Target, a bacterial response regulatory domain-containing protein: MNKTAFNVLLIEDDDVDAMVVERALCQLGCDYSLQRVKDGIEALEWLHENKSKRPFITLLDLNMPRMGGLEMLERVRQDESLQDLPVFVLTTSNSPNEVAASYRLNVAGYFSKTSLGQGFQSLSDLLVKYWQLAELPR

Starting binder, a helical minibinder of 67 residues: MTKEEKIKFLDEVFDELFEVRYALIRLQERLEEEGASEEVIEFNARAIEGVSDVLKKIIQEIEELEQ

Backbone model:
Amino acid sequence: MNKTAFNVLLIEDDDVDAMVVERALCQLGCDYSLQRVKDGIEALEWLHENKSKRPFITLLDLNMPRMGGLEMLERVRQDESLQDLPVFVLTTSNSPNEVAASYRLNVAGYFSKTSLGQGFQSLSDLLVKYWQLAELPR
Amino acid sequence: MTKEEKIKFLDEVFDELFEVRYALIRLQERLEEEGASEEVIEFNARAIEGVSDVLKKIIQEIEELEQ
Repeated sequence: MNKTAFNVLLIEDDDVDAMVVERALCQLGCDYSLQRVKDGIEALEWLHENKSKRPFITLLDLNMPRMGGLEMLERVRQDESLQDLPVFVLTTSNSPNEVAASYRLNVAGYFSKTSLGQGFQSLSDLLVKYWQLAELPR
Repeated sequence: MTKEEKIKFLDEVFDELFEVRYALIRLQERLEEEGASEEVIEFNARAIEGVSDVLKKIIQEIEELEQ
């Protein structure tokens, strides 16, 4: 099992938030890879074309143009080849309705950008430990 | 101020401005929903861009100090 690189798919249309995520990953001091897509349509295309690049962890912003994150996630869960994808939500909303909807779609976690602070470092620390300890679907 | 102390200060400033940026984004949504004038909506959009530019510069400064 190859666990020497921490592989992340970031689904995020905001350049500032994406820069902060990449900085947080860089500061971990481990080998990582970051692939970014900017909306749910691009995400679904990338996922179908890159199944061989699993395992990876997915960070999903719900607030995106064209196809929002909840719609994208629903399509992922209905697709037999993608339905086991590990997804963490990272978004600005702390709406109880969006939290509940996300967990009904079997997300591994839901994190508010405004609650994390410090350039998302606490989240990146959590995710790398999850990556190191968890058995992830290929 | 040491290099580490300067970086910590810049991180704190970044965190404060990052929160301001989200407040402006939420304000933008409300202005559009409640039908504010296009002038006010455009002015707030430019404020978001300005804060975004400052945040990018702060990250660049931190990265230069870490080299």

The site on the target includes nonpolar V16, M19, V20 and F120, acidic D14, D15, D17 and E22, basic R23 and K113, and Q27, T114, G117 and Q118. All but the loop residues D14, G117 and Q118 lie in helices. The starting binder, our first baseline, meets the site with both helices. All structures and outcomes here are computed rather than measured, and real binding may differ.

## Mutant 1

Do R21N, K56L and E66Y improve binding to the target?

Prediction: No, they make binding worse. In the baseline, R21 on helix 1 forms a salt bridge with target D14, while on helix 2, K56 lies against target M19 and E66 pairs with target R23. The mutant cannot be placed reliably, so lost charge pairing is only a possible cause.

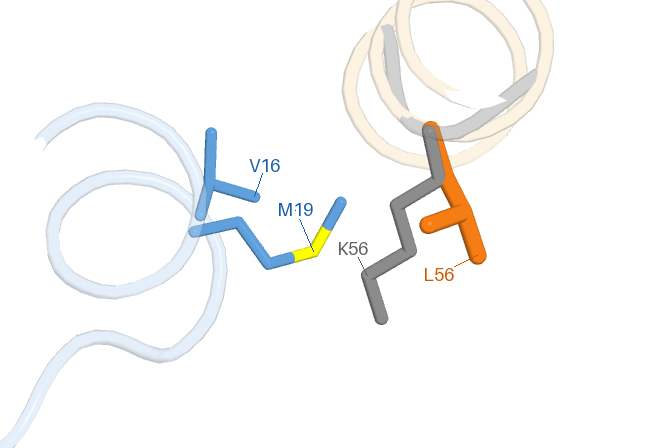
K56L near target V16 and M19, overlaid on the baseline pose, with the old side chain gray, the new one orange and target residues blue. These views use one predicted model apiece and draw its polar contacts as dashes; the discussion ignores those that don't recur across predictions.

## Mutant 2

Good or bad for binding: I59A with E66D?

Prediction: Neither good nor bad. On helix 2, A59 still reaches target M19 but loses R23, and the shorter D66 drops its salt bridge to R23. Binder F14 picks up M19, perhaps compensating. The baseline stays.

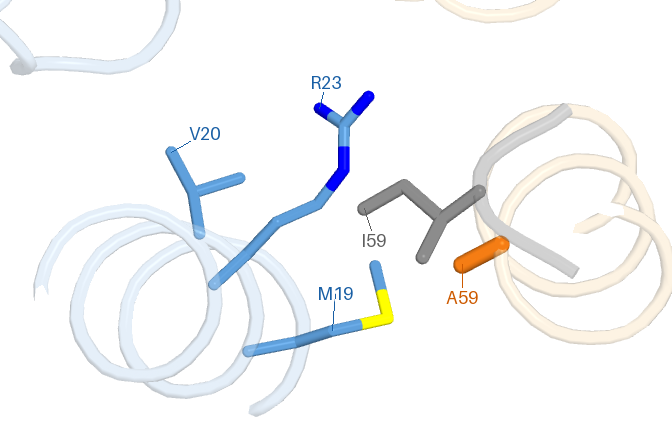
I59A beside target M19, V20 and R23.

## Mutant 3

Should F18Y, E42D and I59F together be considered a gain-of-binding variant?

Prediction: Yes, it gains binding and becomes the baseline. On helix 1, Y18 keeps target V20 and F120, adds V16 and hydrogen bonds to D17, as suits a ring with a hydroxyl. F59 covers target M19 and R23, as isoleucine did, and position 42 makes no lasting contact. Either ring could contribute, despite binder E63 now sitting near the like-charged target E22.

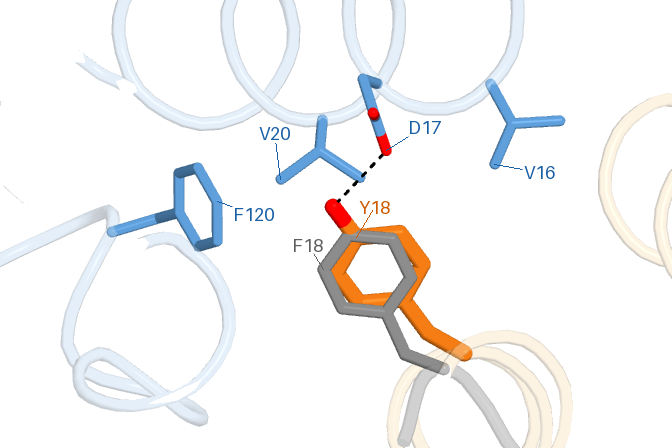
F18Y among target V16, D17, V20 and F120.

## Mutant 4

Does the variant with L55W and E66Y hold on to the target more tightly?

Prediction: Seemingly not; its grip loosens greatly, and no dependable pose emerges. L55, on helix 2, only grazes target V16 and M19, yet tryptophan may be too bulky there. Tyrosine also removes the charge that pairs E66 with target R23.

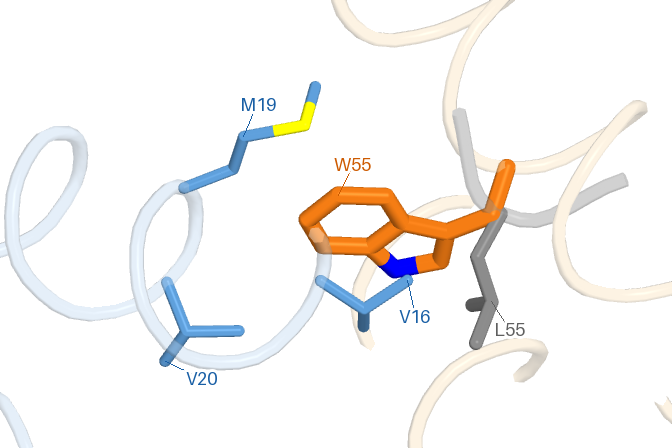
L55W near target V16, M19 and V20.

## Mutant 5

What happens to affinity when D11S, E32K and S52N are introduced?

Prediction: Affinity falls. On helix 1, D11 forms a salt bridge with target R23, which the neutral S11 merely brushes. N52, on helix 2, gains contact with target V16, and position 32 stays off the interface. The missing bridge is a plausible cause.

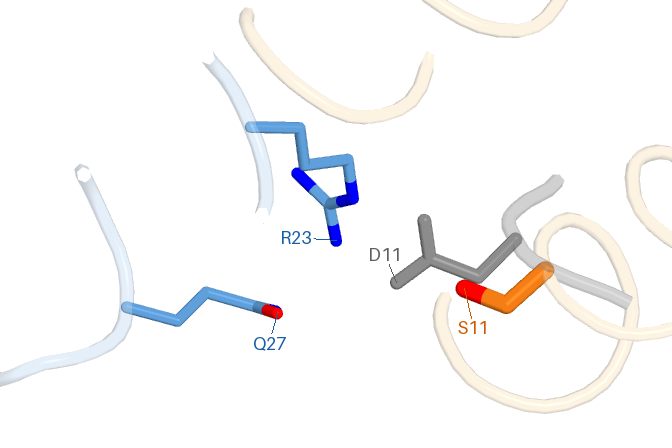
D11S near target R23 and Q27.

## Mutant 6

Do R21H and F59Q improve binding?

Prediction: No, they weaken it. H21 keeps target V16 but loses arginine's salt bridges to D14 and D17. Q59 retains target M19 and R23 and hydrogen bonds to R23, which swaps binder E66 for binder D15 as a partner. The new polar contacts apparently cannot replace the arginine and the ring.

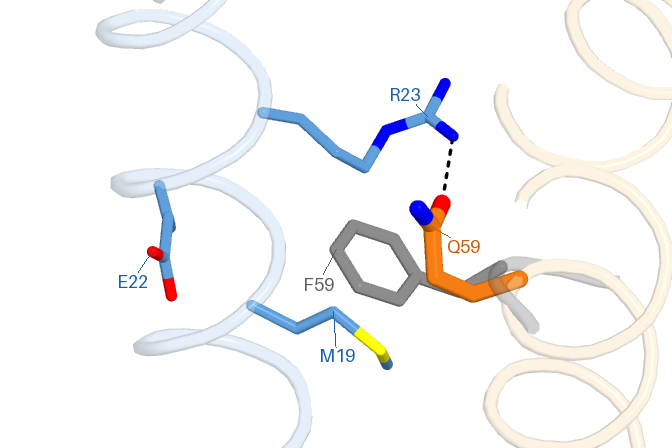
F59Q beside target M19, E22 and R23.

## Mutant 7

Good or bad for binding: R21I with Y22W?

Prediction: Very bad, leaving the binder's position uncertain. Isoleucine cannot pair with target D14 and D17. Y22, on helix 1, hydrogen bonds to target D17 and rests against T92, K113 and T114, where tryptophan might not fit.

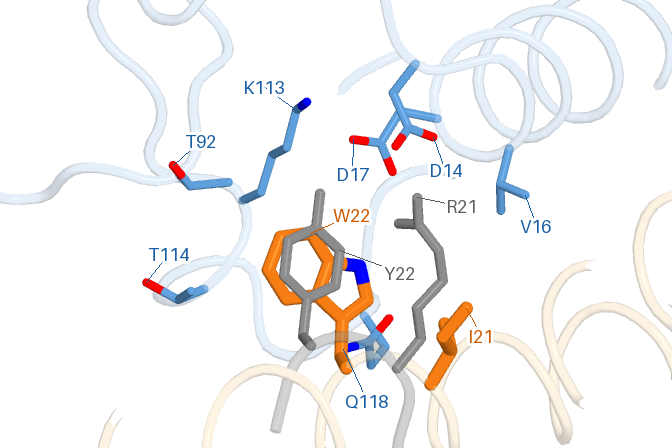
R21I and Y22W near target D14, V16, D17, T92, K113, T114 and Q118.

## Mutant 8

Is the combination of Y22L and E63K a gain-of-binding variant?

Prediction: Yes, by a wide margin, and it becomes the baseline. L22 keeps only target T114, but binder E19 now hydrogen bonds to the target's Q118 backbone, R26 reaches target T114, and L55 settles against target V16. K63, on helix 2, has no lasting contact here but removes the like charge near target E22. Closer seating, reduced repulsion or both may explain the gain.

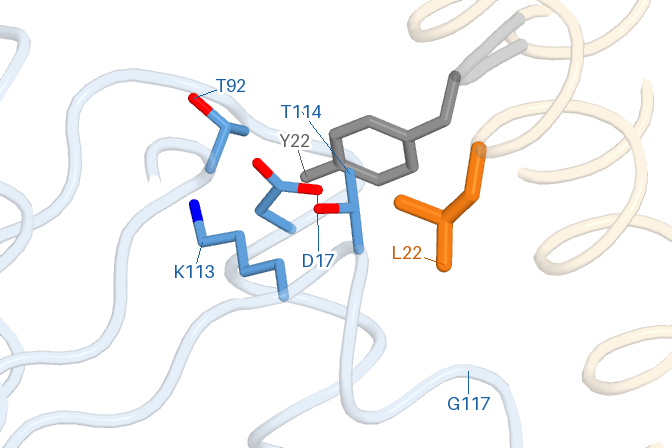
Y22L near target D17, T92, K113, T114 and G117.

## Mutant 9

Does the variant with F14Y, I62V and E66Y grip the target more tightly?

Prediction: Seemingly not; its grip is much looser. F14, on helix 1, lies against target M19 and V20, whereas Y14 trades M19 for R23, perhaps because a hydroxyl suits that greasy patch poorly. On helix 2, V62 loses a light touch on target R23 and Y66 loses the salt bridge to it.

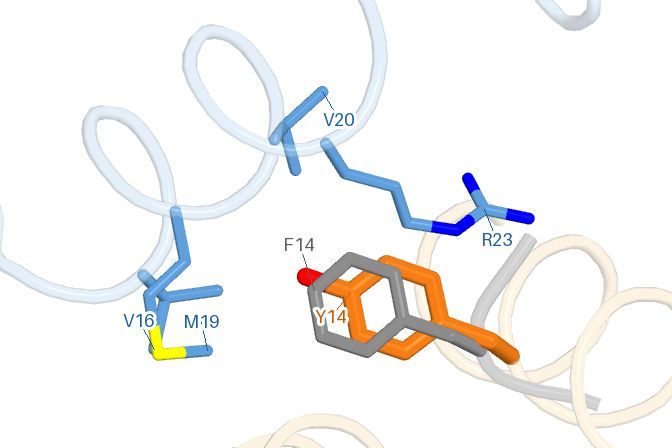
F14Y among target V16, M19, V20 and R23.

## Mutant 10

What happens to affinity with F14V and S52L?

Prediction: Affinity falls sharply, and the binder finds no trustworthy placement. Valine may be too short to span target M19 and V20, while leucine could crowd the spot where S52 skims target V16.

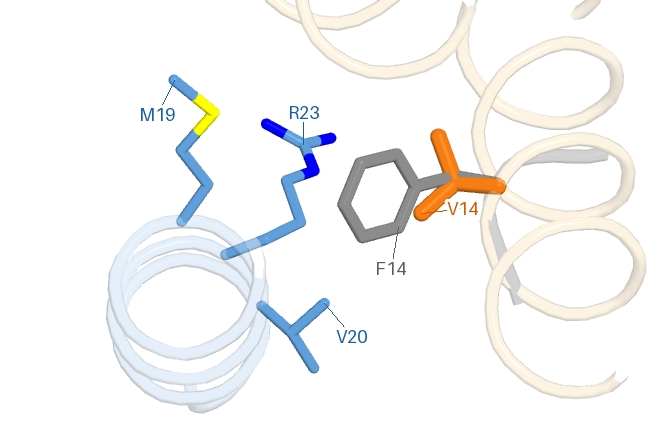
F14V near target M19, V20 and R23.

## Mutant 11

Do D11W and F59L improve binding?

Prediction: No, they make it worse. W11 leans on target M19 and R23 but gives up the R23 salt bridge and a hydrogen bond to Q27. L59 keeps target M19 and loses E22 and R23. Binder F14 and K56 both leave M19, suggesting that the new bulk disturbs existing packing.

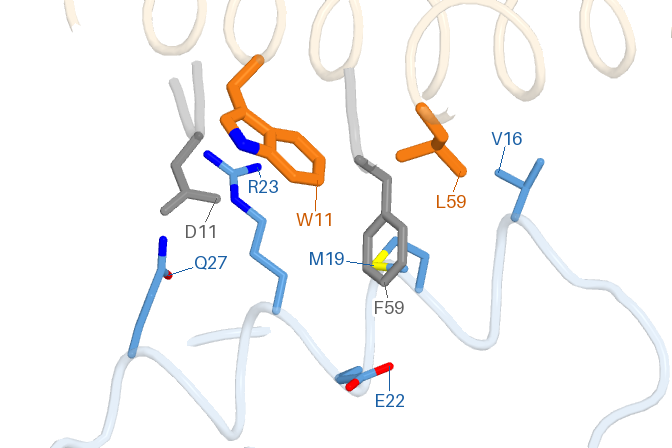
D11W and F59L near target V16, M19, E22, R23 and Q27.

## Mutant 12

Good or bad for binding: R26N with E66R?

Prediction: Bad. The shorter N26, on helix 1, no longer reaches target T114. R66 replaces the acidic partner of target R23 with a like charge and only grazes Q27. Binder D11, F14 and D15 make new contacts with R23, apparently without compensating.

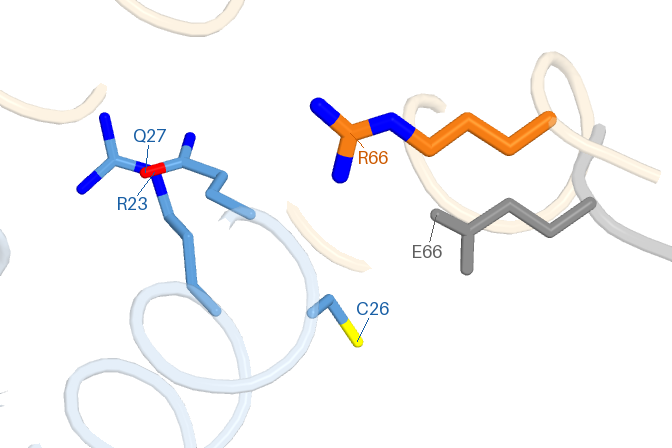
E66R near target R23, C26 and Q27.

## Mutant 13

Does the combination of Y18H and R21N count as a gain-of-binding variant?

Prediction: No, it loses binding heavily. H18 keeps target V20, F120 and the hydrogen bond to D17, but loses V16. N21 hardly reaches target V16 and cannot form salt bridges with D14 or D17. Both changes probably loosen the same patch.

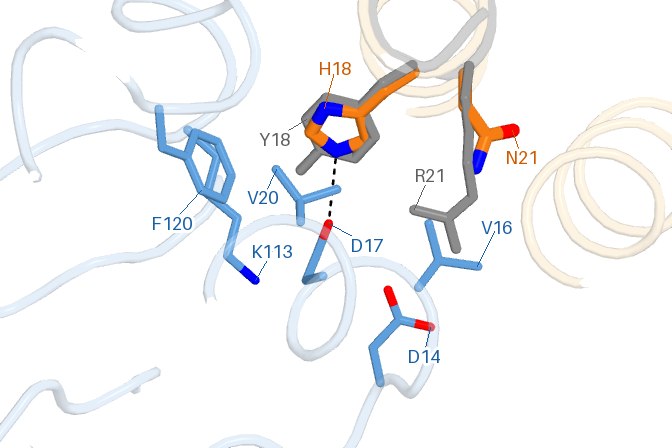
Y18H and R21N near target D14, V16, D17, V20, K113 and F120.

## Mutant 14

Does the variant with L55M and Q60Y hold the target more tightly?

Prediction: Seemingly yes, and it becomes the baseline. Flexible M55 keeps leucine's contact with target V16. Also on helix 2, Y60 reaches target M19, where glutamine had no lasting contact, and binder F14 adds target R23. Fuller burial of the nonpolar patch is a likely reason, though the mutations' shares are unknown.

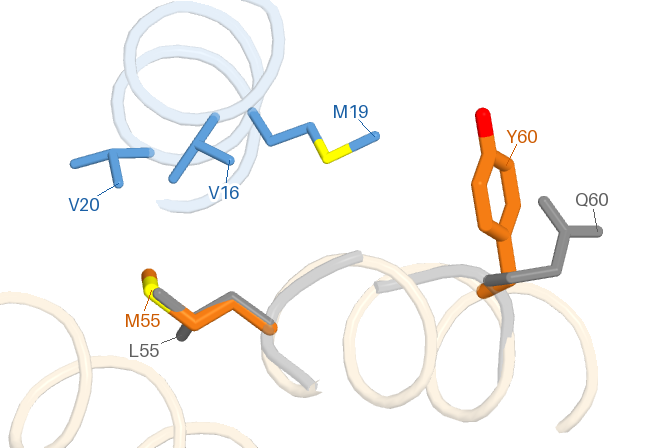
L55M and Q60Y near target V16, M19 and V20.

## Mutant 15

What happens to affinity when D11N and K56L are introduced?

Prediction: Affinity falls steeply. N11 has nearly the shape of aspartate but no charge, and only brushes target R23 and Q27. L56 keeps target M19 but loses V16, which the longer lysine reaches. Binder Y18, L22 and F59 also shed contacts, suggesting a wider shift.

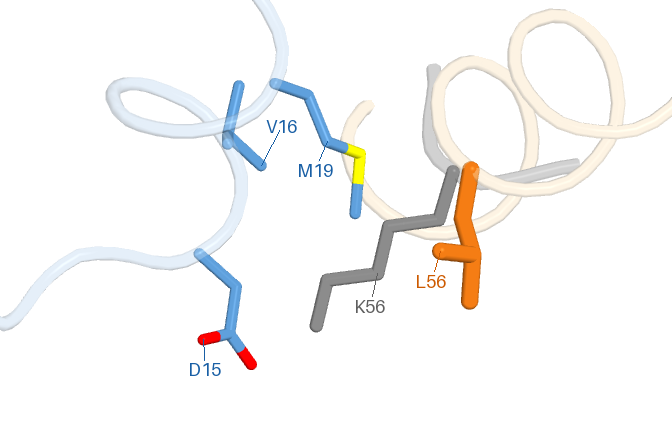
K56L near target D15, V16 and M19.

## Mutant 16

Do R21S, I62M and K63R improve binding?

Prediction: No, they make it far worse. M62 preserves contact with target R23, and R63 preserves the salt bridge that K63 makes with target E22 in this baseline. S21 loses target D14, D17 and V16, making it the main suspect.

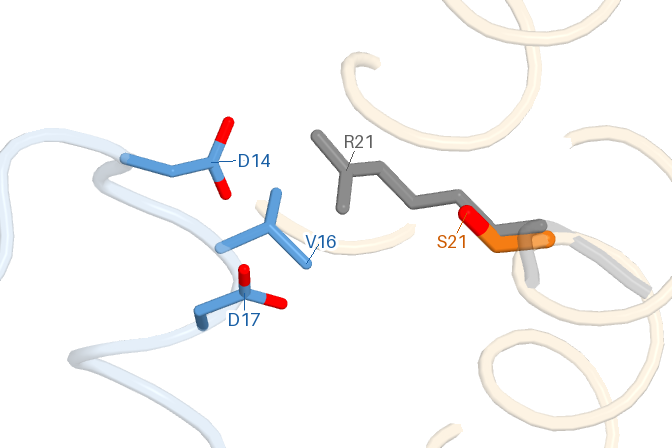
R21S near target D14, V16 and D17.

## Mutant 17

Good or bad for binding: R21I with Y60W?

Prediction: Bad. W60 lies against target M19 as tyrosine does, while I21 loses the salt bridges and even the contact with target V16. This again suggests that position 21 needs length and positive charge.

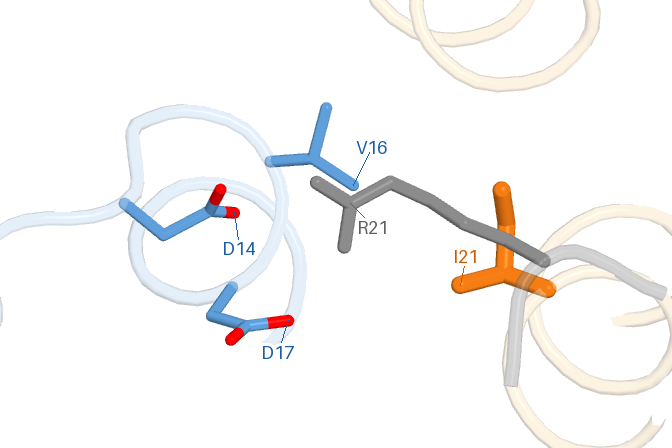
R21I near target D14, V16 and D17.

## Mutant 18

Should S52T with F59M be considered a gain-of-binding variant?

Prediction: No, it loses a great deal of binding. T52 gains contact with target V16, and M59 keeps M19 and R23 but loses E22. Binder F14 slips off target M19 and R23, and R21 loses target D17. A bulkier 52 or the missing ring may unseat the helices.

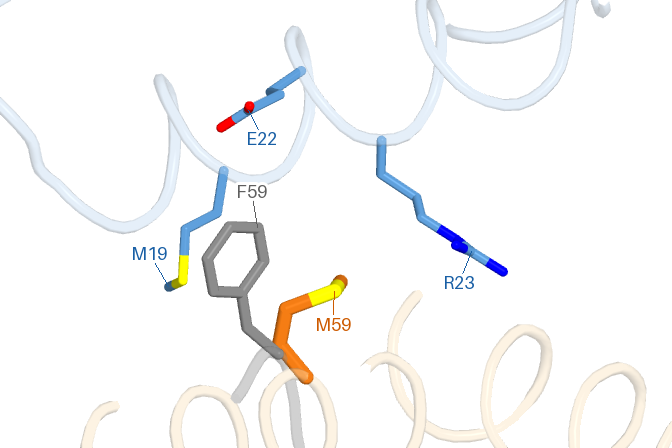
F59M beside target M19, E22 and R23.

## Mutant 19

Does the variant with F14I and K56S hold on more tightly?

Prediction: Seemingly not; its grip loosens markedly. I14 loses target M19, V20 and R23, while S56 loses V16 and scarcely reaches M19. Binder Y60 also leaves target M19, and F59 and K63 leave target E22. The smaller side chains probably hollow out the interface.

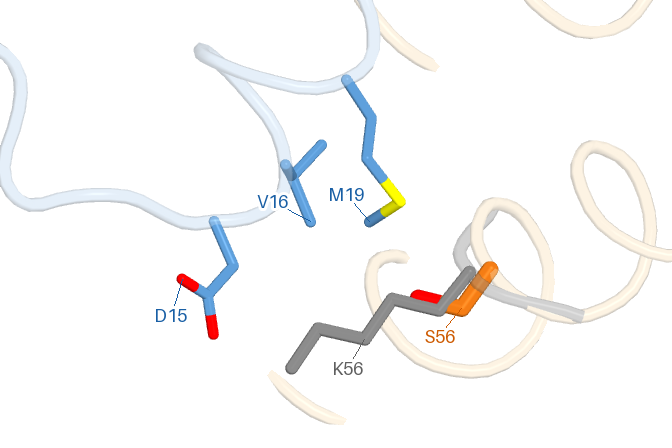
K56S near target D15, V16 and M19.

## The best design

Mutant 14 is the best overall, predicted to bind far better than the start and with a confidently modelled interface. It carries F18Y, Y22L, E42D, L55M, I59F, Q60Y and E63K.

Final sequence: MTKEEKIKFLDEVFDELYEVRLALIRLQERLEEEGASEEVIDFNARAIEGVSDVMKKIFYEIKELEQ

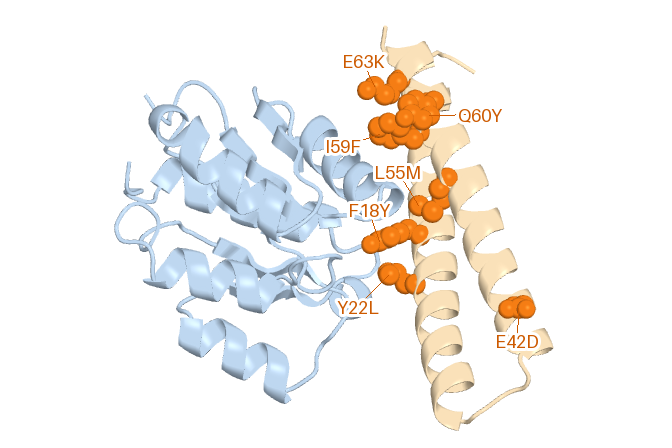
The final complex, with the target pale blue, the binder pale orange and side chains that differ from the start as orange spheres.

## What the target wants

The predictions favor broad coverage of target V16, M19 and V20 by binder rings F14, Y18, F59 and Y60, supported by M55 and the long chain of K56. Y18 also supplies a hydrogen bond to target D17. The best design has leucine at 22 and arginine at 26 against target T114, with E19 bonded to the target's Q118 backbone.

Around that core, they favor complementary charges: binder R21 for target D14 and D17, D11 for target R23, and K63 for target E22. E66 also pairs with target R23, though one mutant loses that bridge with no net predicted cost.

Because mutations always come in groups, individual roles remain inferences. The predictions argue against replacing R21, D11, F14 or K56, giving up the ring at 59, enlarging S52, putting tryptophan at 22 or 55, and placing like charges opposite target E22 or R23.